Designing a minibinder for a 2'-5' RNA ligase family protein

A histidine in one of the target's loops marks the site, with a short helical stretch and several aromatic side chains in the surrounding surface. The target is a 2'-5' RNA ligase family protein from Nocardioides mangrovicus, and the binder is a helical miniprotein of 73 residues. All structures and binding outcomes here are computed, and none is measured.

Target sequence: MAAPAPREVAVSAAFRAGQTGLIAPVPAAEAAVGDQRAAHDSSTQLGVPAHVTVLFPFLELAEVDDQVLDELARLVRGHGRFEVAFRAAGRFPGVLWLDPDPDVPFRALTGEVAHRWPQCPPYEGVYDDVVPHLTVAEGDDEVLDAAERVVLPRLPVVTSIAEVRLIGFDGGQWETVARFDLA

Starting binder: MTPEELIELAVRDPEEARERLVEMLRNGELSREEAEELYEAFSRLAKEAGERDPERKEAYEQILELMRFFNGR

Modelled complex:
């Protein structure tokens, strides 16, 4: 990654080397969202491709041994590959995202991982509702409105979700630690 | 700490409020509704600080950037 402006140091400081997460990459979405993510999405600037988050944070990297990797592989293989369409946008405060349809298979992945590792609850257990989403842009309303105008004409994105990826933060960037195929 | 208490702290000491917010976000201490309420409040604080207090505005903008990241994860 190119060295970020001093402003981005604040977001990097929210992470520690050795933190991990589980994502479902959506490479088919890159043509529709990649330019907006590169410009306006901090996760992209820290090395994360277009994705739907399965669970973050997951275990510390030091806790991820071969047994954990084997269990993740088995869990993920228990879920079939599925087709998803991104046809519409949604928002959280300061965030524009794309809505996966159906979202149930993502919720199922999140639920099974969180059940097996209850020390890693979705949203740390605070939120009642898991909302699967693909982040496009972060910013004030002007930024989000502009990003939406660019992205909506490029929808729908229809693709198959084929993998879950364990990513780890090295202190400056997220990197792939392991890949797990859906059945 | 309640969202109201955090907002009051942010008026007195934005850097301390930022540190407290990071802890609250990492520990999952905020509901989605509470996070939305805080985001709106910090947006108002940044706007009210304006050009008259650029250091304070910048502090609130950094809080907003942090919240956007956590909101979109």
């Amino acid at each position: 990654m190119a060295a970020p402006a001093p402003r981005e140091v604040a977001v990097s400081a929210a992470f520690r080397a050795g933190q991990t997460g589980l994502i479902a990459p959506v490479p088919a979405a890159e043509a529709a969202v990649g330019d907006q993510r590169a410009a306006h999405d901090s996760s992209t600037q820290l090395g994360v491709p277009a994705h739907v988050t399965v669970l973050f944070p997951f275990l510390e990297l030091a806790e991820v041994d071969d047994q954990v990797l084997d269990e993740l592989a088995r869990l993920v293989r228990g879920h079939g590959r599925f087709e998803v369409a991104f046809r519409a946008a949604g928002r959280f405060p300061g965030v524009l995202w794309l809505d996966p349809d159906p979202d149930v298979p993502f919720r199922a992945l999140t639920g099974e991982v969180a059940h097996r590792w209850p020390q890693c609850p979705p949203y740390e257990g605070v939120y009642d509702d898991v909302v699967p989403h693909l982040t496009v842009a972060e910013g004030d309303d002007e930024v989000l409105d502009a990003a939406e105008r660019v992205v909506l004409p490029r929808l729908p994105v229809v693709t198959s979700i084929a993998e879950v990826r364990l990513i780890g933060f090295d202190g400056g960037q997220w990197e792939t630690v392991a890949r797990f195929d859906l059945a | 700490m309640t969202p109201e208490e955090l907002i009051e702290l942010a008026v007195r000491d934005p850097e301390e409020a930022r540190e407290r917010l990071v802890e609250m976000l990492r520990n999952g201490e905020l509901s989605r509704e509470e996070a939305e309420e805080l985001y709106e409040a910090f947006s108002r604080l940044a706007k009210e600080a304006g050009e008259r207090d650029p250091e304070r505005k910048e502090a609130y903008e950094q809080i907003l950037e942090l919240m956007r990241f956590f909101n979109g994860r």

In the starting model, the binder's last residues hydrogen-bond through their backbone to the target's H133, while its second, third and fourth helices touch the surface nearby. Each trial mutates the best design so far, called the incumbent, and is compared with it.

1. Problem: Is the R68K variant predicted to bind the target less or more avidly than the incumbent? Solution: Far less avidly. R68, in the binder's fourth helix, lies against the target's G94, E138 and G139. With lysine, the model finds no reliable binding arrangement. Since the positive charge is kept, the site probably depends on arginine's reach or its flat guanidinium group, which can rest on the backbone that glycines leave exposed.

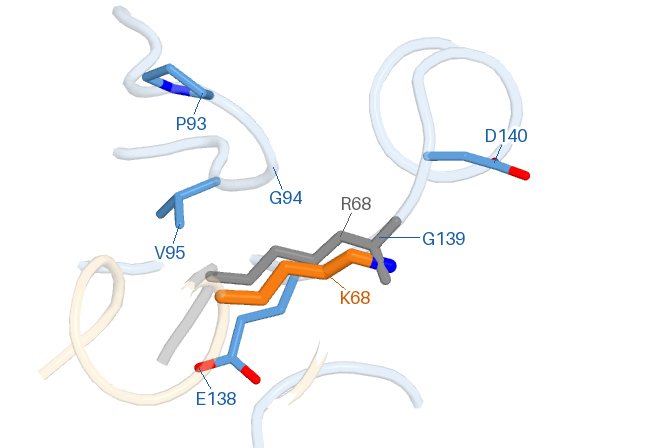
R68K near the target's G94, E138 and G139, with the old side chain in gray, the new one in orange and target residues in blue. The close-ups each come from a single predicted structure, whose polar contacts are dashed; a bond that most other predictions lack is treated as absent in the text.

2. Problem: Does F69G strengthen or weaken the modelled complex? Solution: It weakens it greatly. F69, also in the fourth helix, covers the target's V11 and F15, and the glycine variant cannot be placed with confidence. Glycine removes a hydrophobic side chain and tends to loosen helices, and either effect could be responsible.

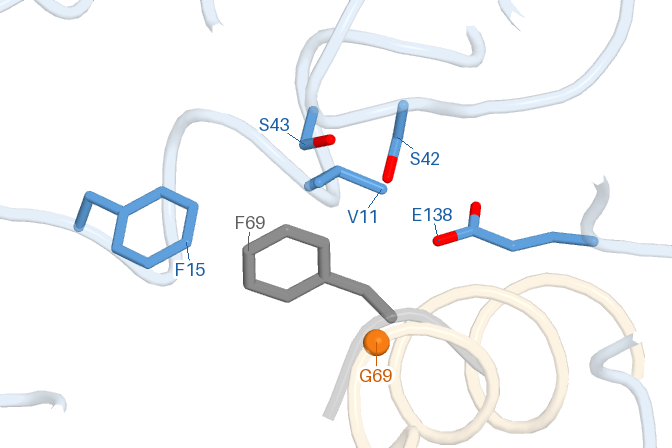
F69G laid onto the earlier design's pose, near the target's V11, F15 and S42.

3. Problem: Suppose someone swaps in R32I, R68K and N71L together. Is that an upgrade for predicted binding? Solution: No, a large downgrade. In the incumbent, R32 of the third helix rests on the target's F92 and Y127, and N71 of the fourth hydrogen-bonds to the backbone of target P93, a bond leucine's side chain cannot make. No dependable complex emerges. R68K does that much by itself, so the other two mutations cannot be judged.

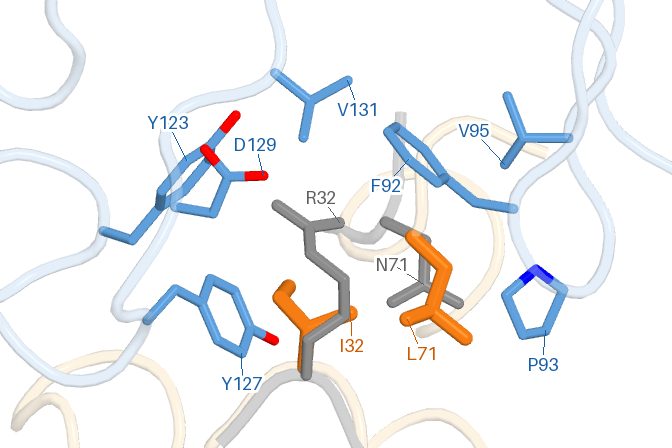
R32I and N71L laid onto the earlier design's pose, near the target's F92, P93 and Y127.

4. Problem: Does the L30N variant lose or gain predicted affinity? Solution: It gains a great deal. L30, in the loop between the binder's second and third helices, only grazes the target's V126 and Y127. N30 forms a hydrogen bond through its backbone to target E124. Asparagine is comfortable in turns, so it may favor a loop shape that offers this bond. L30N is carried forward into the incumbent.

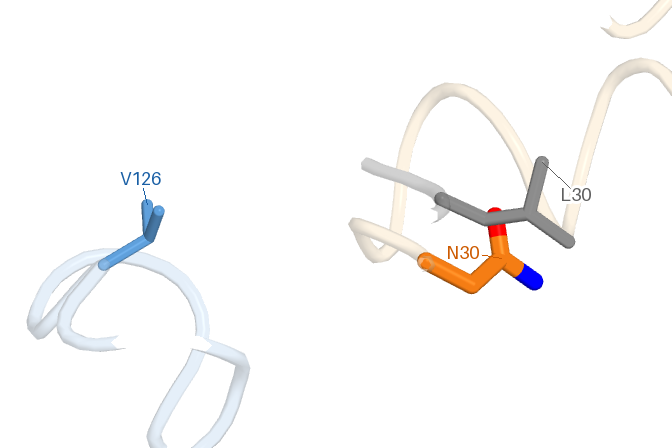
L30N beside the target's V126.

5. Problem: Should the R68V variant bind less or more avidly than the new incumbent, according to the model? Solution: Much less avidly. Arginine's contacts with the target's G94, E138 and G139 give way to an uncertain placement of the whole binder. Valine is short, uncharged and poorly suited to helices. Together with the lysine result, this suggests a need for arginine's particular length and shape.

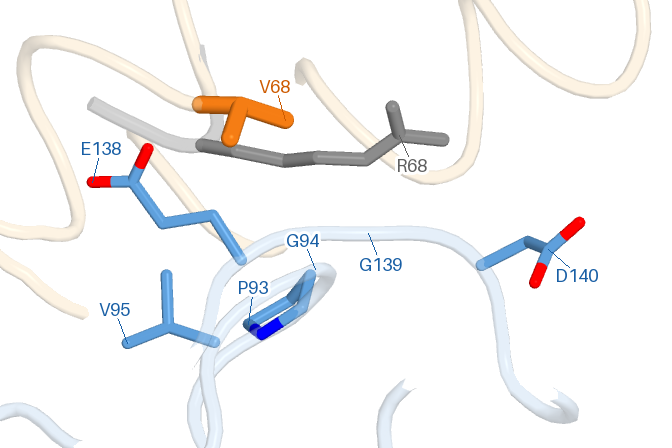
R68V near the target's G94, E138 and G139.

6. Problem: Is E65Q expected to strengthen or weaken the complex? Solution: It weakens it. E65, in the fourth helix, brushes the target's P6, R7 and A10. Q65 makes closer contact, hydrogen-bonding to the backbone of R7 and lying against R7 and V11, so the contacts do not explain the loss. Perhaps a negative charge near the target's arginine is worth more than the added packing.

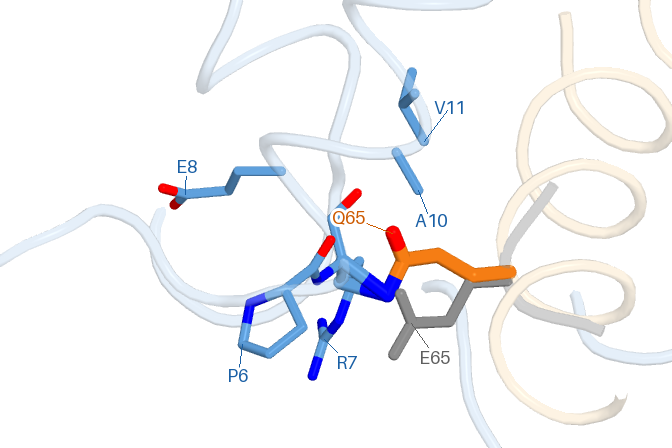
E65Q near the target's P6, R7, A10 and V11.

7. Problem: Suppose N30L, L66F and F69R go in together. Does the model see an upgrade? Solution: No, a severe downgrade. In the incumbent, N30 bonds to target E124, L66 skims target A10 and A14, and F69 sits on target V11, F15 and S43. The variant has no trustworthy pose. A bulkier residue at 66 could crowd the target's helix, and a charge at 69 could suit the hydrophobic patch badly, but the three effects cannot be separated.

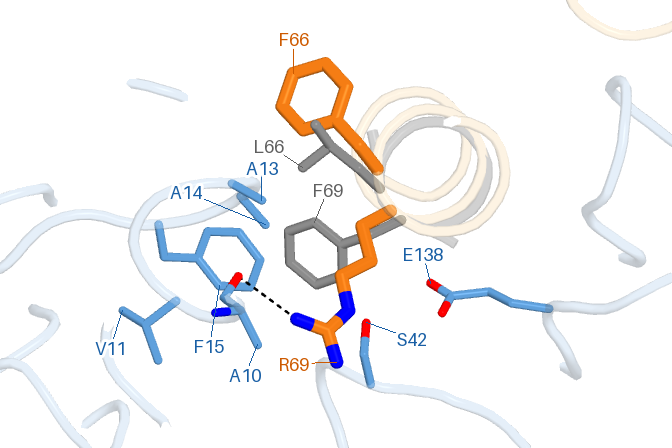
F69R and L66F near the target's A10, V11, A14 and F15.

8. Problem: With V22Y, is affinity predicted to be lost or gained? Solution: Lost, and by a wide margin. V22, in the second helix, lightly touches the target's A13 and A14. Tyrosine packs against both and hydrogen-bonds to the backbone of A13, but the binder's R26 loses its bond to the backbone of A14. The large ring may be displacing a more valuable neighbor.

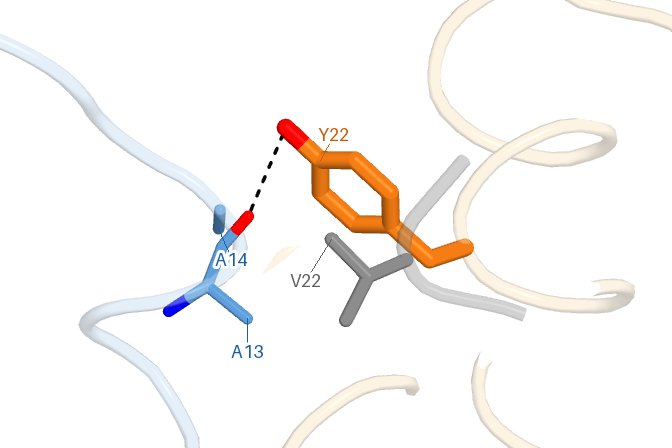
V22Y beside the target's A13 and A14.

9. Problem: Does a variant with E29H, E36N and G72E bind less or more avidly in the prediction? Solution: Far less avidly. In the binder's loop, H29 gives up the contact E29 has with target E124, while N36 in the third helix still touches target P93. At the end of the fourth helix, G72 bonds through its backbone to the target's H133 and T135. E72 keeps the H133 bond and packs on V95, T135 and E138, but brings its charge close to the target's acidic D41 and E138. The binder shifts, R26 loses its bond to target A14, and R73 loses its bond to H133. Repulsion at 72 is a plausible cause, though it is not tested alone.

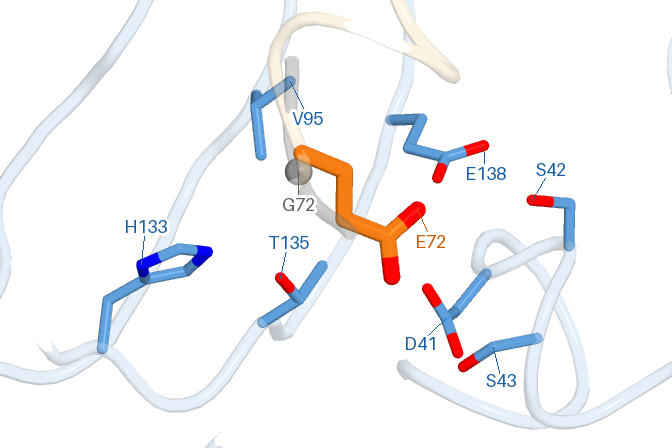
G72E among the target's D41, H133, T135 and E138.

10. Problem: Does F69H strengthen or weaken the computed complex? Solution: It weakens it sharply. Where F69 rests on the target's V11, F15 and S43, histidine leaves the model without a settled arrangement. Histidine keeps a ring but is much more polar, which suggests that this position needs hydrophobic bulk.

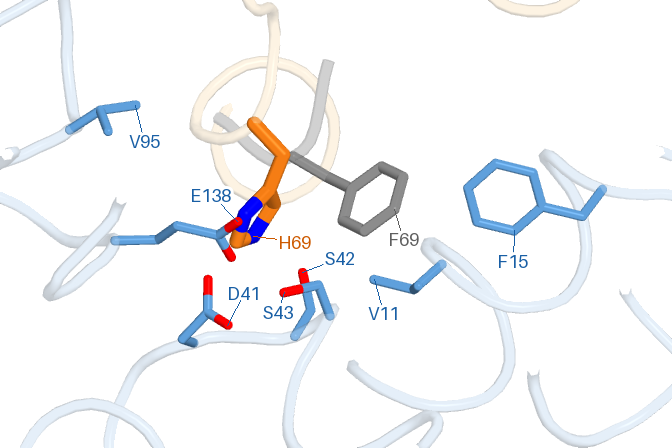
F69H laid onto the earlier design's pose, near the target's V11, F15 and S43.

11. Problem: Suppose someone swaps in V22E. Is predicted binding upgraded? Solution: No, it is heavily downgraded. Valine's light touch on the target's A13 and A14 disappears, and glutamate finds no lasting partner. The binder moves: its F69 reaches target A14, its R73 forms a salt bridge with target E124, and its R26 draws away from target R16. These favorable-looking changes do not account for the result. Taken with V22Y, it suggests that the alanines are best faced by something small and nonpolar.

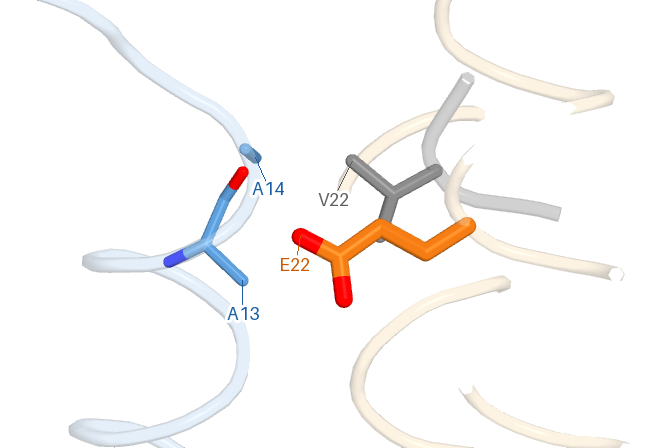
V22E beside the target's A13 and A14.

12. Problem: Does the combination of N30Q, R68M and F69Y lose or gain modelled affinity? Solution: It loses a great deal. The incumbent's contacts at these positions, with the target's E124, its G94 and G139 surface, and its V11 and F15 patch, are replaced by no convincing complex at all. Methionine lacks the guanidinium group and tyrosine adds a polar hydroxyl. Both fit earlier lessons, but no single mutation can be blamed.

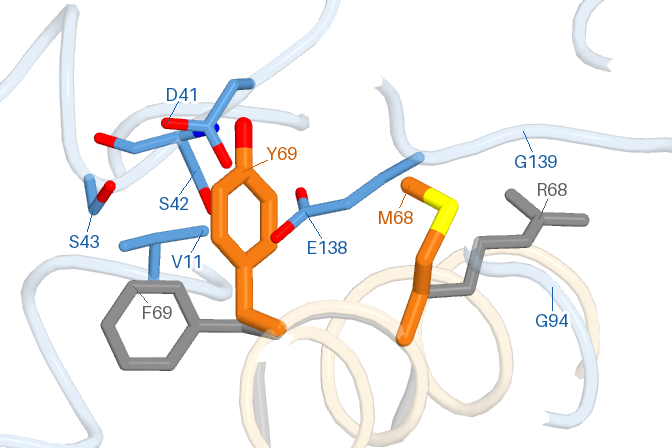
F69Y and R68M laid onto the earlier design's pose, near the target's V11, S43, G94 and E138.

13. Problem: Is the R73W variant predicted to bind less or more avidly? Solution: More avidly. R73, the binder's last residue, touches target F56 and bonds through its backbone to H133. Tryptophan keeps that bond and nestles among the target's F15, S43, V48, F56, I167 and W174. The indole appears to fill a largely hydrophobic pocket that arginine leaves mostly unused. Elsewhere, the binder's F70 gains contact with target F15, and R26 gains a backbone hydrogen bond to target Q19. R73W joins N30 in the incumbent.

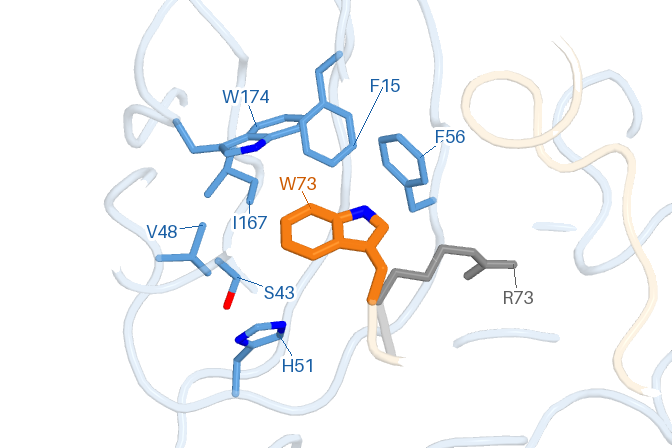
R73W among the target's F15, V48, F56, I167 and W174.

14. Problem: Does R26K strengthen or weaken the predicted complex? Solution: It weakens it greatly. R26, in the second helix, hydrogen-bonds to the backbone of the target's A13 and A14, lies against R16 and Q19, and bonds to Q19 through its own backbone. K26 merely touches A14 and F15. Arginine can donate hydrogen bonds in several directions to the carbonyls at a helix end, which seems to outweigh its closeness to the positive R16.

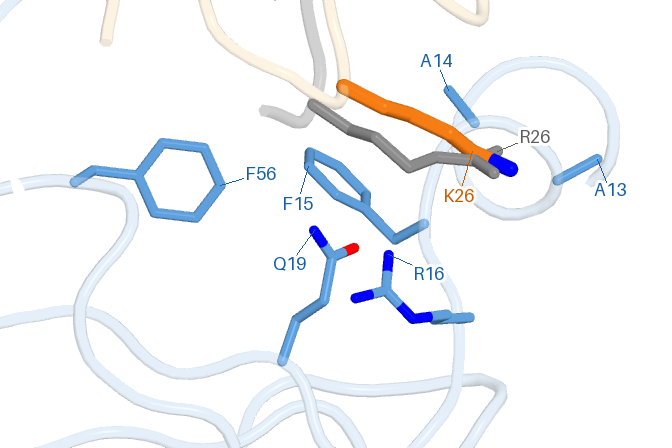
R26K near the target's A13, A14, R16 and Q19.

15. Problem: Suppose W73S goes in. Is that an upgrade in the model? Solution: No, a large downgrade. Serine retains the backbone bond to target H133 but vacates the pocket around F15, F56 and W174. The binder's R26 also loses its bonds to target A13 and Q19 and its packing on R16. The backbone bond survives with arginine, tryptophan and serine alike, so filling the pocket is probably what distinguishes them.

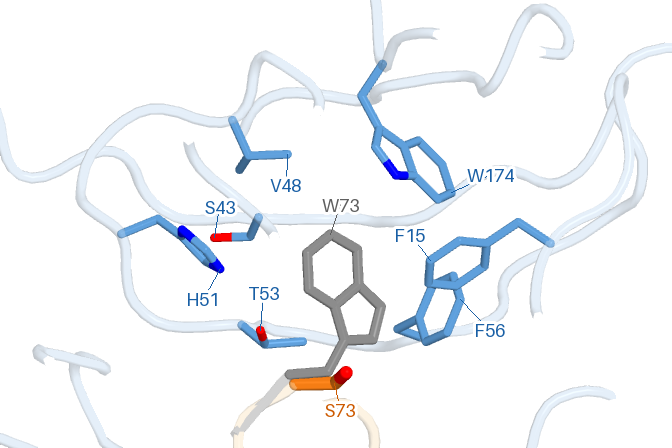
W73S among the target's F15, V48, F56 and W174.

16. Problem: With N27D, N30L and F69I together, does the variant lose or gain predicted affinity? Solution: It gains. N27, in the second helix, only skirts the target's R16 and P57, whereas D27 forms a salt bridge with R16 and a backbone hydrogen bond to Y123. N30 by now just brushes target Y123 and E124, so little seems sacrificed when L30 makes no regular contact. F69 in this incumbent touches target V11, S42 and E138, while I69 spreads over A10, V11, A14, F15 and S42. The binder's E61, Q62 and F70 pick up target P6, V9 and F56 respectively, though R32 leaves target D129 and W73 loses its bond to H133. Charge pairing and hydrophobic fit may both help, but neither is isolated. All three mutations are kept.

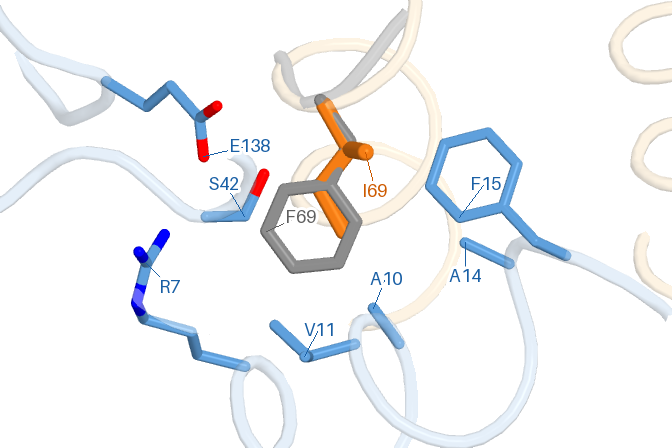
F69I near the target's A10, V11, A14, F15 and S42.

This last variant is the best design overall, with a confidently modelled interface and predicted binding far better than the start. It differs from the start by N27D, F69I and R73W, since position 30 has returned to leucine.

Final binder: MTPEELIELAVRDPEEARERLVEMLRDGELSREEAEELYEAFSRLAKEAGERDPERKEAYEQILELMRIFNGW

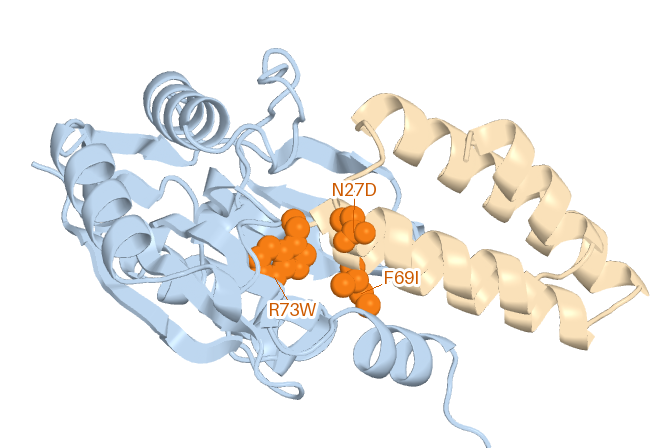
The whole final complex, with the target in pale blue, the binder in pale orange and the side chains that differ from the start as orange spheres.

What does this target want from a binder? The predictions favor tryptophan at binder position 73, filling the pocket of the target's F15, V48, F56, I167 and W174, and a hydrophobic residue such as isoleucine or phenylalanine at 69, over V11 and F15. They favor arginine at 26, bonding to the backbone of target A13 and A14, and at 68, against target G94, E138 and G139. Lysine replaces neither. Acids suit binder positions facing the target's arginines: E65 beside R7 and, on less direct evidence, D27 beside R16. The best design also keeps G72, bonded to target H133 and T135, and N71, bonded to target P93. Asparagine at 30 helps in one setting but is absent from the best design.

The predictions argue against bulk or charge at 22, glycine or polar side chains at 69, a small residue at 73 and, more tentatively, an acid at 72 near the target's D41 and E138.